# Designing a helical minibinder against a Pseudomonas tail fiber assembly protein

This site asks a binder to satisfy several kinds of chemistry at once. On the tail fiber assembly protein from Pseudomonas, strands bearing tyrosines lie near proline-rich loops and a helix that mixes charged and nonpolar side chains. A binder has to cover the greasy patches while finding partners for the polar groups it buries.

Target sequence: MEISVMATKAIEETSGVAATEPPQVIIESIQKRKDGTYVVINNGYPYHATLNETPDVYQQVLDMIKDGAEVADYAEPVMVKPSPAEAATDEYNRLRGVADFTIAPLQDAVELDEATEKEITDLKAWKQYRVLLSRVSLQPGYPNTIKWPSAPE

Starting design, an 88-residue minibinder: MSLKELADIVDELYREFYAILGSDDSPDEQYRQLKELLKRTRELYAKLEELERNGDDSRRLKYAMVDAQNLIGAIKYAIEYADFQRRQ

Folding the sequences together gives this model.
């Protein structure tokens, strides 16, 4: 897998079609457990990071510590339950991140007149999905009862 | 199972997670629900790994694996929280 293709960008920014970067992963509040694993806040949610089950977050924590991030001792678990609105916002942001990440290279291919037929079809489907996501807050049951759109193939 | 089917399950598991956290259920019940959810999420992740081993190198698979991994981390912490609460 490779996302850091360095050479692909100037034209897209000037064409008025946003090149969407991957969502920013924000890790905060690093606490070290006695067993050498960590508890963090990962994009606003507390996580128990371990090498064997959450290696990406675990490695990012190690990199941050190497770069000087503060580390506290782990204490009693603390969690604030999300309201329905907070949960809906977090789910929207997660789903939107997938859509934006998927759309970006498809849009690039179309703008460069290099898209295959499948890429054109996929782009349409993902843009339709993103439109439906943007309208979730207009549903009568929002935020307590939400019908989330199904992602494309 | 197809990648789309597995990705849809990731989304369903996230929604169940939020529902458990937001529920009025007792800490004992939330603890049991979260333990079962963790089991299902681990099983889902194993199926995503199987697709990867079978040659799927798509960006969509990678993102689904990250989402599932993040959910596992969140559930593990929530289990500890519910366990602490049920002992109060």
């Amino acid at each position: 897998m490779e996302i850091s293709v360095m050479a692909t960008k100037a034209i897209e920014e000037t064409s008025g079609v946003a090149a969407t970067e991957p969502p920013q992963v924000i890790i905060e509040s690093i606490q070290k457990r006695k067993d050498g694993t960590y508890v963090v806040i990962n994009n606003g949610y507390p996580y128990h990071a371990t090498l064997n089950e959450t290696p990406d977050v675990y490695q990012q924590v190690l990199d941050m510590i190497k770069d000087g991030a503060e580390v506290a001792d782990y204490a009693e678990p603390v969690m604030v339950k999300p309201s329905p609105a907070e949960a809906a916002t977090d789910e929207y942001n997660r789903l939107r991140g997938v859509a934006d990440f998927t759309i970006a290279p498809l849009q690039d291919a179309v703008e460069l007149d290099e898209a295959t037929e499948k890429e054109i079809t996929d782009l349409k489907a993902w843009k339709q999905y993103r439109v439906l996501l943007s309208r979730v807050s207009l549903q009568p049951g929002y935020p307590n009862t939400i019908k989330w759109p199904s992602a494309p193939e | 199972m197809s990648l789309k089917e597995l990705a849809d399950i990731v989304d369903e598991l996230y929604r169940e997670f939020y529902a458990i956290l937001g529920s009025d259920d007792s800490p004992d019940e939330q603890y049991r629900q979260l333990k079962e959810l963790l089991k299902r999420t681990r099983e889902l992740y194993a199926k995503l790994e199987e697709l990867e081993r079978n040659g799927d190198d798509s960006r969509r698979l990678k993102y689904a694996m990250v989402d599932a991994q993040n959910l596992i981390g969140a559930i593990k912490y929530a289990i500890e929280y519910a366990d602490f609460q049920r002992r109060q």

The binder meets the target mainly through its third helix, with support from the first. Every structure and outcome here is computed, and none is measured in an experiment. Each mutant is made from the running best and compared with it.

## The third helix

Changing binder Tyr63 to Arg gives a poorer predicted binder. The tyrosine lies against target Pro23, Gly97, Val98 and Phe101, a largely nonpolar patch. Arginine keeps the last three and hydrogen-bonds to the backbone of target Arg94, but it loses Pro23 and the binder changes position. A flexible, charged chain probably covers this patch less well than a flat ring.

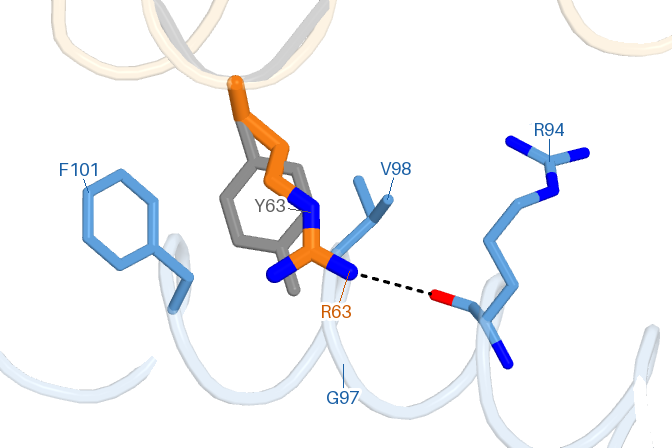
Binder Tyr63 to Arg near target Arg94, Gly97, Val98 and Phe101, with the old binder laid onto the new pose, the old side chain gray, the new one orange and target residues blue. Only one of the repeated predictions is pictured each time, with dashes for its possible hydrogen bonds; the discussion ignores those that don't recur across predictions.

With binder Tyr77 changed to Trp, the design is predicted to bind more weakly. The tyrosine nestles among target Val39, Pro46, Tyr47, Pro77, Val78 and Met79 and hydrogen-bonds to the Val78 backbone. Tryptophan keeps most of these neighbors but loses Val78 and the bond, while binder Glu80 loses its hydrogen bond to target Tyr74. The pocket seems suited to tyrosine's size and hydroxyl.

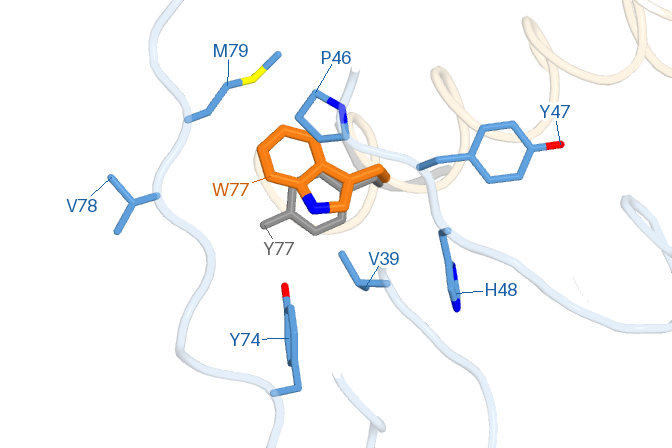
Binder Tyr77 to Trp among target Val39, Pro46, Tyr47, His48, Tyr74, Val78 and Met79.

The mutation of binder Gln69 to His is disfavored by the calculation. Glutamine rests against target Thr54, Pro55 and Asp56 and hydrogen-bonds to the Asp56 backbone. Histidine finds no lasting partner, the binder moves, and its Tyr77 lets go of target Val78 and Met79. The shorter, stiffer side chain may be unable to reproduce the amide's reach.

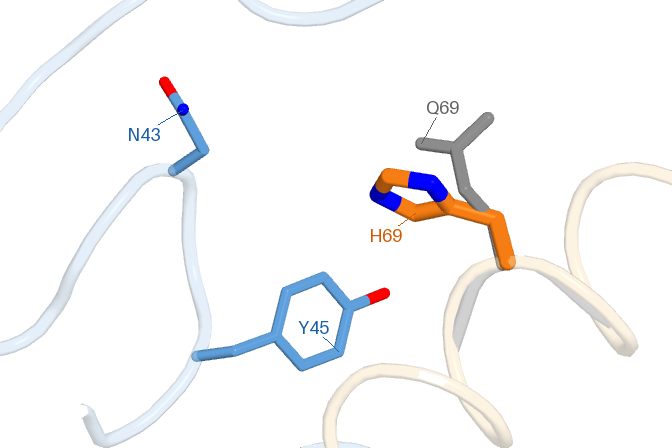
Binder Gln69 to His near target Asn43 and Tyr45, with the old binder laid onto the new pose.

## The first helix and target Arg94

Replacing binder Tyr14 with Trp yields a design predicted to bind more tightly, and it becomes the running best. Both rings lie against target Arg94, but the larger indole may offer a better surface for the arginine's chain and positive charge. Elsewhere, binder Tyr63 gains a hydrogen bond to the target's Val98 backbone, although that bond also appears in the disfavored Trp77 mutant.

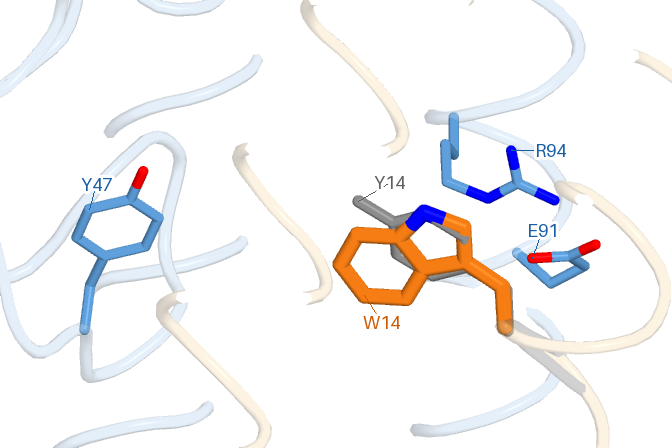
Binder Tyr14 to Trp beside target Tyr47, Glu91 and Arg94.

## The target's strands and neighboring loop

Binder Ala74 to Tyr scores above the running best and is carried forward with Trp14. Alanine only grazes target Pro46 and Tyr47. Tyrosine reaches target Asn42, Tyr45 and Tyr47 and hydrogen-bonds to both the side chain and the backbone of Asn42. Binder Asn70 gives up its own bond to Asn42, and binder Tyr18 leaves target Tyr45. The new ring appears to fill spare room while supplying a polar tip where one can be used.

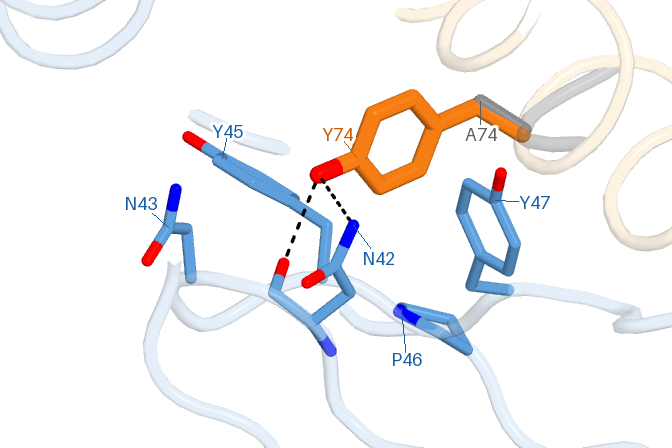
Binder Ala74 to Tyr beside target Asn42, Asn43, Tyr45, Pro46 and Tyr47.

Swapping binder Leu21 for Ile leaves predicted binding about the same, so leucine stays. Each touches target Met79 and Pro82, suggesting that this nonpolar contact is indifferent to where the side chain branches.

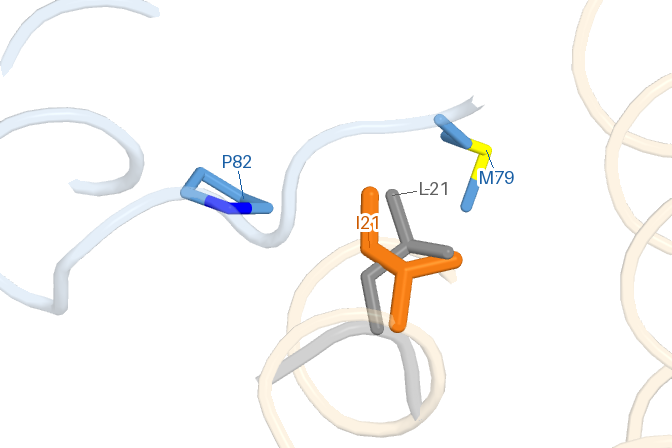
Binder Leu21 to Ile next to target Met79 and Pro82.

## The patch around target Phe101

Binder Tyr63 to Trp scores level with the running best and is not kept. Tryptophan retains target Pro22, Gly97, Val98 and Phe101, while losing Pro23 and the hydrogen bond to the Val98 backbone. That bond therefore looks dispensable, provided a broad aromatic face still covers the patch.

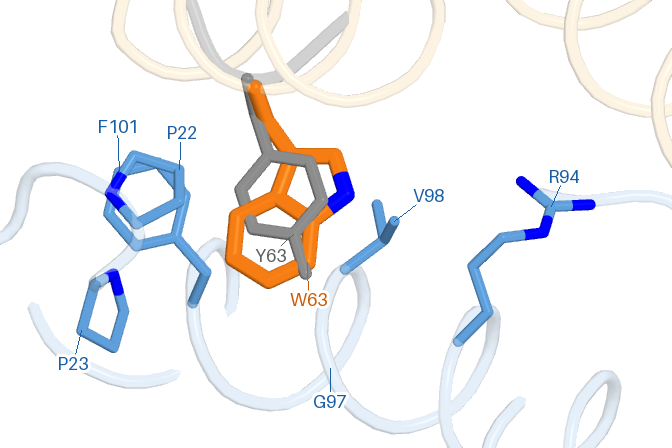
Binder Tyr63 to Trp among target Pro22, Pro23, Arg94, Gly97, Val98 and Phe101.

## The middle of the third helix

When binder Gly73 becomes Arg, the mutant is predicted to bind far worse. Glycine forms a backbone-to-backbone hydrogen bond with target His48, which requires the two chains to come very close. With arginine the bond is gone, the binder is displaced, and the new side chain only brushes target Ile11. Most likely there is no room for it in the original arrangement.

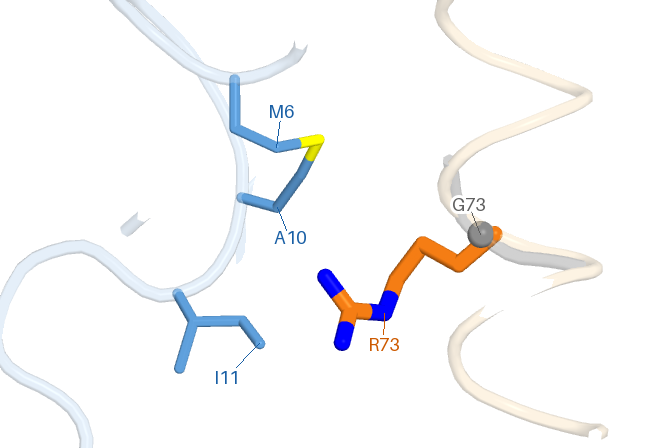
Binder Gly73 to Arg near target Met6, Ala10 and Ile11, with the old binder laid onto the new pose.

Binder Gln69 to Ile scores far below the running best. The contacts with target Thr54, Pro55 and Asp56 disappear, and isoleucine ends up against target Ala10 in an altered pose. The salt bridge from binder Arg42 to target Glu53 also breaks. Since histidine likewise unseats the binder, glutamine's combination of length and hydrogen bonding probably helps fix the helix in place.

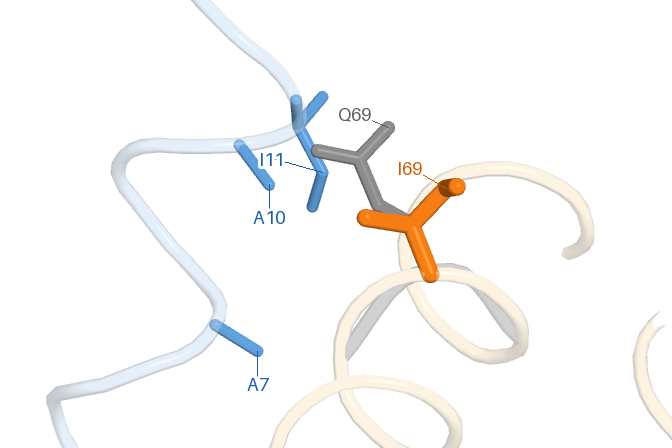
Binder Gln69 to Ile near target Ala7, Ala10 and Ile11, with the old binder laid onto the new pose.

## Around target Val98 and Trp126

In the design carrying Trp14 and Tyr74, binder Tyr63 to Arg makes a much poorer predicted binder. Tyrosine here touches target Pro22, Pro23, Gly97, Val98 and Phe101 and bonds to the Val98 backbone. Arginine retains only the contacts with Val98 and Phe101. The drop is consistent with a nonpolar patch left partly uncovered.

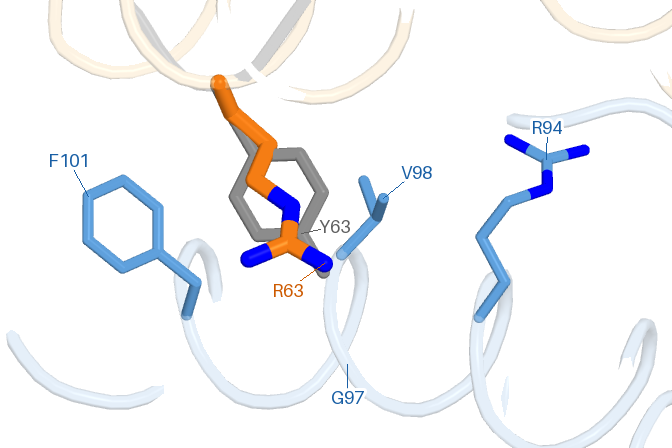
Binder Tyr63 to Arg near target Arg94, Gly97, Val98 and Phe101, with the old binder laid onto the new pose.

The calculation disfavors changing binder Arg60 to Tyr. Arginine lies along target Trp126 and hydrogen-bonds to the backbone of Pro152 and Glu153, at the end of the target chain. Tyrosine keeps Trp126 and adds Val98 but makes neither bond. Extra nonpolar contact apparently does not make up for releasing that tail.

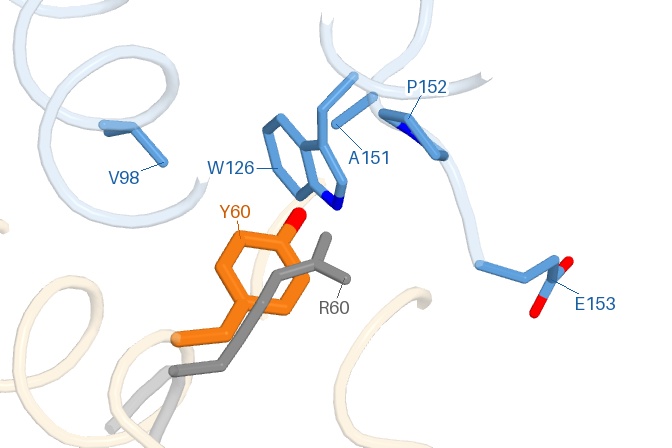
Binder Arg60 to Tyr near target Val98, Trp126, Ala151, Pro152 and Glu153.

## The charged face of the target helix

Mutating binder Tyr18 to Arg produces a better predicted binder, which becomes the running best alongside Trp14 and Tyr74. Tyrosine sits against target Ala87, Asp90 and Glu91. Arginine stays in touch with both acids and forms a salt bridge with Glu91. That pairing plausibly outweighs the cost of approaching the like-charged target Arg94.

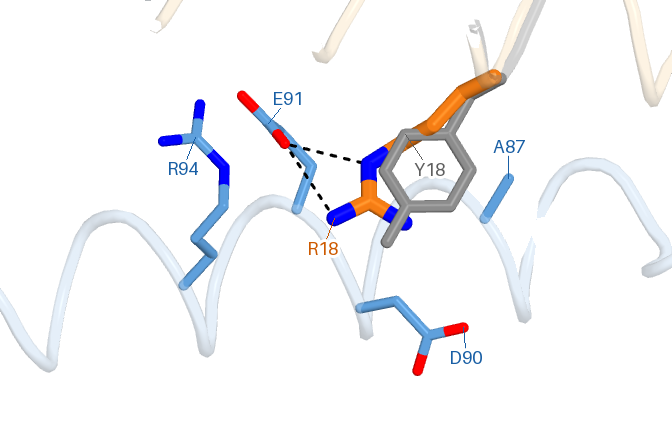
Binder Tyr18 to Arg beside target Ala87, Asp90, Glu91 and Arg94.

## Beside target Asn42

Binder Tyr74 to Ile is predicted to bind worse. Isoleucine still touches target Tyr45 and Tyr47 but loses all contact with Asn42, hydrogen bonds included, and binder Asn70 loses its bond to Tyr47. With alanine also scoring below tyrosine, reaching Asn42 looks important. These mutants do not separate the contribution of the ring from that of its hydroxyl.

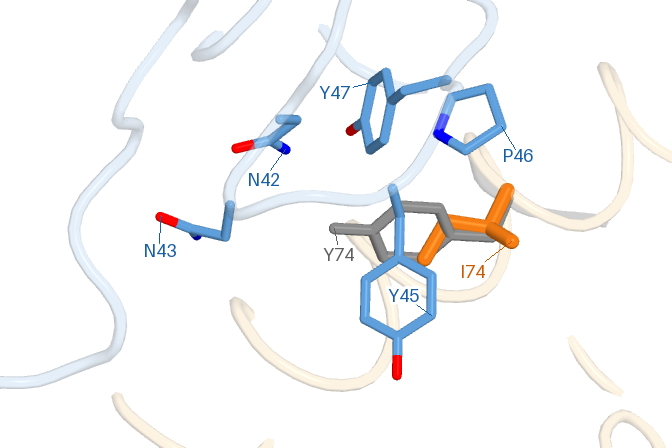
Binder Tyr74 to Ile beside target Asn42, Asn43, Tyr45, Pro46 and Tyr47.

## Target Pro22 and its surroundings, and the binder's second helix

Trimming binder Val66 to Ala makes no clear difference to predicted binding, and valine remains. Valine touches target Pro22, whereas alanine has no consistent contact, so this small interaction seems to contribute little.

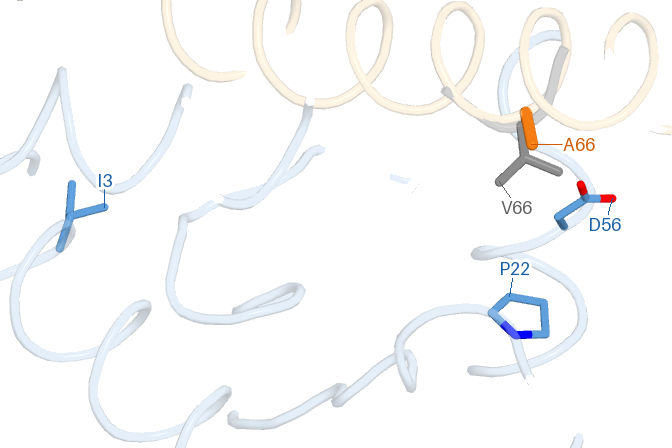
Binder Val66 to Ala near target Ile3, Pro22 and Asp56.

Binder Glu36 to Ser scores about the same as the running best and is not adopted. Neither side chain engages the target from this spot on the second helix. The contact between binder Val66 and target Pro22 lapses, again without evident cost.

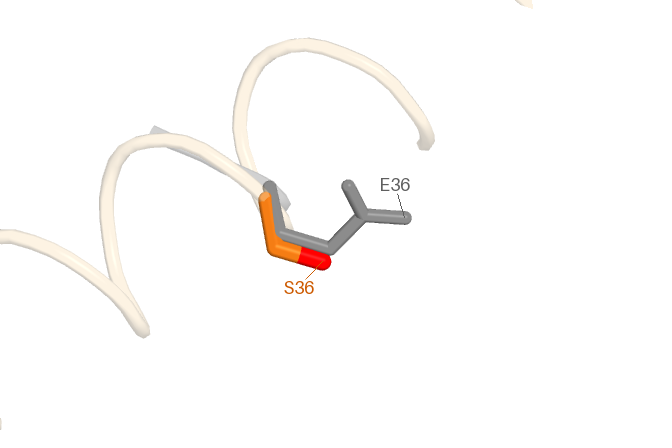
Binder Glu36 to Ser, with no target residue close enough to be drawn.

With Arg18 now in place, binder Tyr63 to Arg is predicted to bind more weakly. Arginine touches target Pro23, Val98 and Phe101 and hydrogen-bonds to the Gly97 backbone, but loses the ring's contact with Pro22. The preference for tyrosine thus holds across different backgrounds, even when arginine finds a backbone partner.

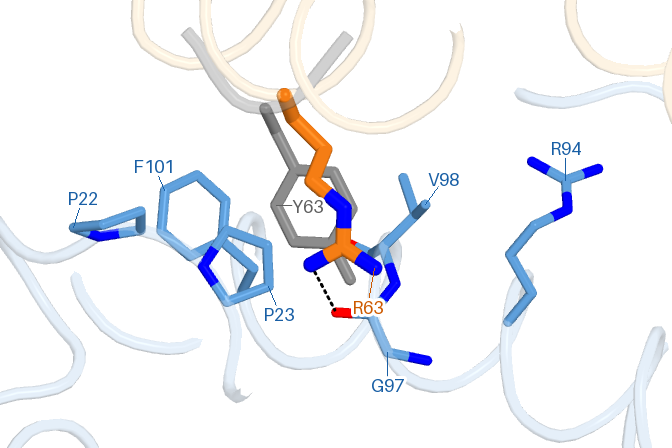
Binder Tyr63 to Arg among target Pro22, Pro23, Arg94, Gly97, Val98 and Phe101.

Changing binder Lys62 to Leu is strongly disfavored by the calculation. Neither residue holds a persistent contact with the target, yet the binder settles differently. Its Arg42 loses the salt bridge to target Glu53, its Tyr63 loses target Pro23, and its Val66 loses target Pro22. The contacts at position 62 do not explain why.

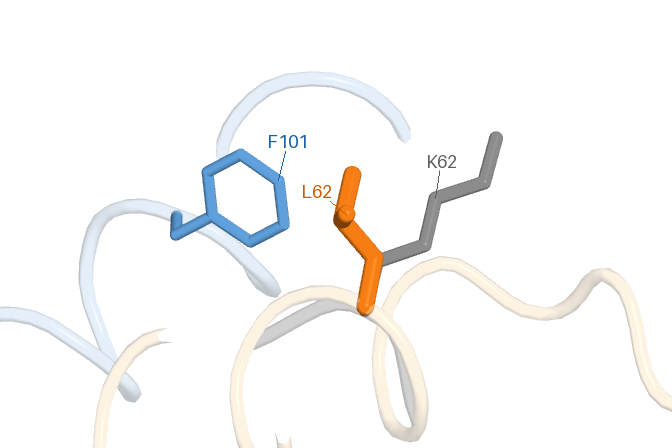
Binder Lys62 to Leu near target Phe101, with the old binder laid onto the new pose.

## What this target asks of a binder

The best design overall carries Tyr14 to Trp, Ala74 to Tyr and Tyr18 to Arg. It is predicted to bind far better than the starting design, and its interface is modelled with confidence.

Final sequence: MSLKELADIVDELWREFRAILGSDDSPDEQYRQLKELLKRTRELYAKLEELERNGDDSRRLKYAMVDAQNLIGYIKYAIEYADFQRRQ

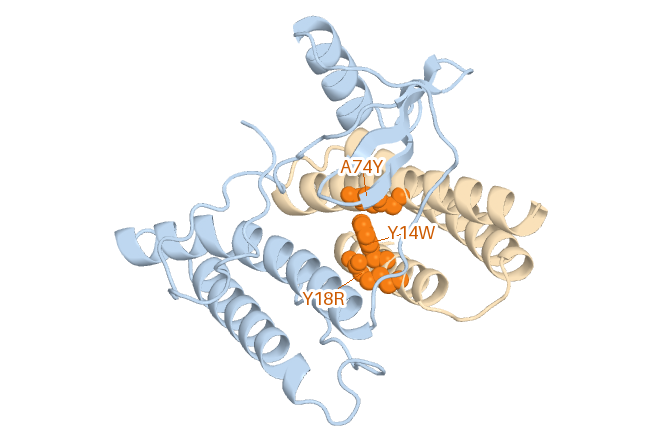
The whole final complex, with the target pale blue, the binder pale orange and the side chains that differ from the start as orange spheres.

The predictions favor a third helix that runs close along the target's strands. Binder Gly73 permits the backbone bond to target His48, and Gln69 bonds to the backbone of target Asp56. Tyrosines at binder positions 74 and 77 combine ring contacts with hydrogen bonds, to target Asn42 and Val78 respectively. Binder position 63 wants an aromatic, either Tyr or Trp, over target Val98 and Phe101, while Arg60 holds the target's tail.

On the first helix, the calculation prefers Trp14 against target Arg94 and Arg18 beside target Asp90 and Glu91. The final model also has salt bridges from binder Asp11 and Asp67 to target Arg94, from binder Arg42 and Lys76 to target Glu53, and from binder Glu80 to target Arg33, though no mutant tests these directly. Binder positions 21, 36 and 66 tolerate the substitutions tried.

The predictions argue against bulk at binder position 73, Arg at 63, His or Ile at 69, Ile at 74, Trp at 77 and Tyr at 60. They also favor keeping Lys62 over Leu, even though that lysine has no regular partner on the target.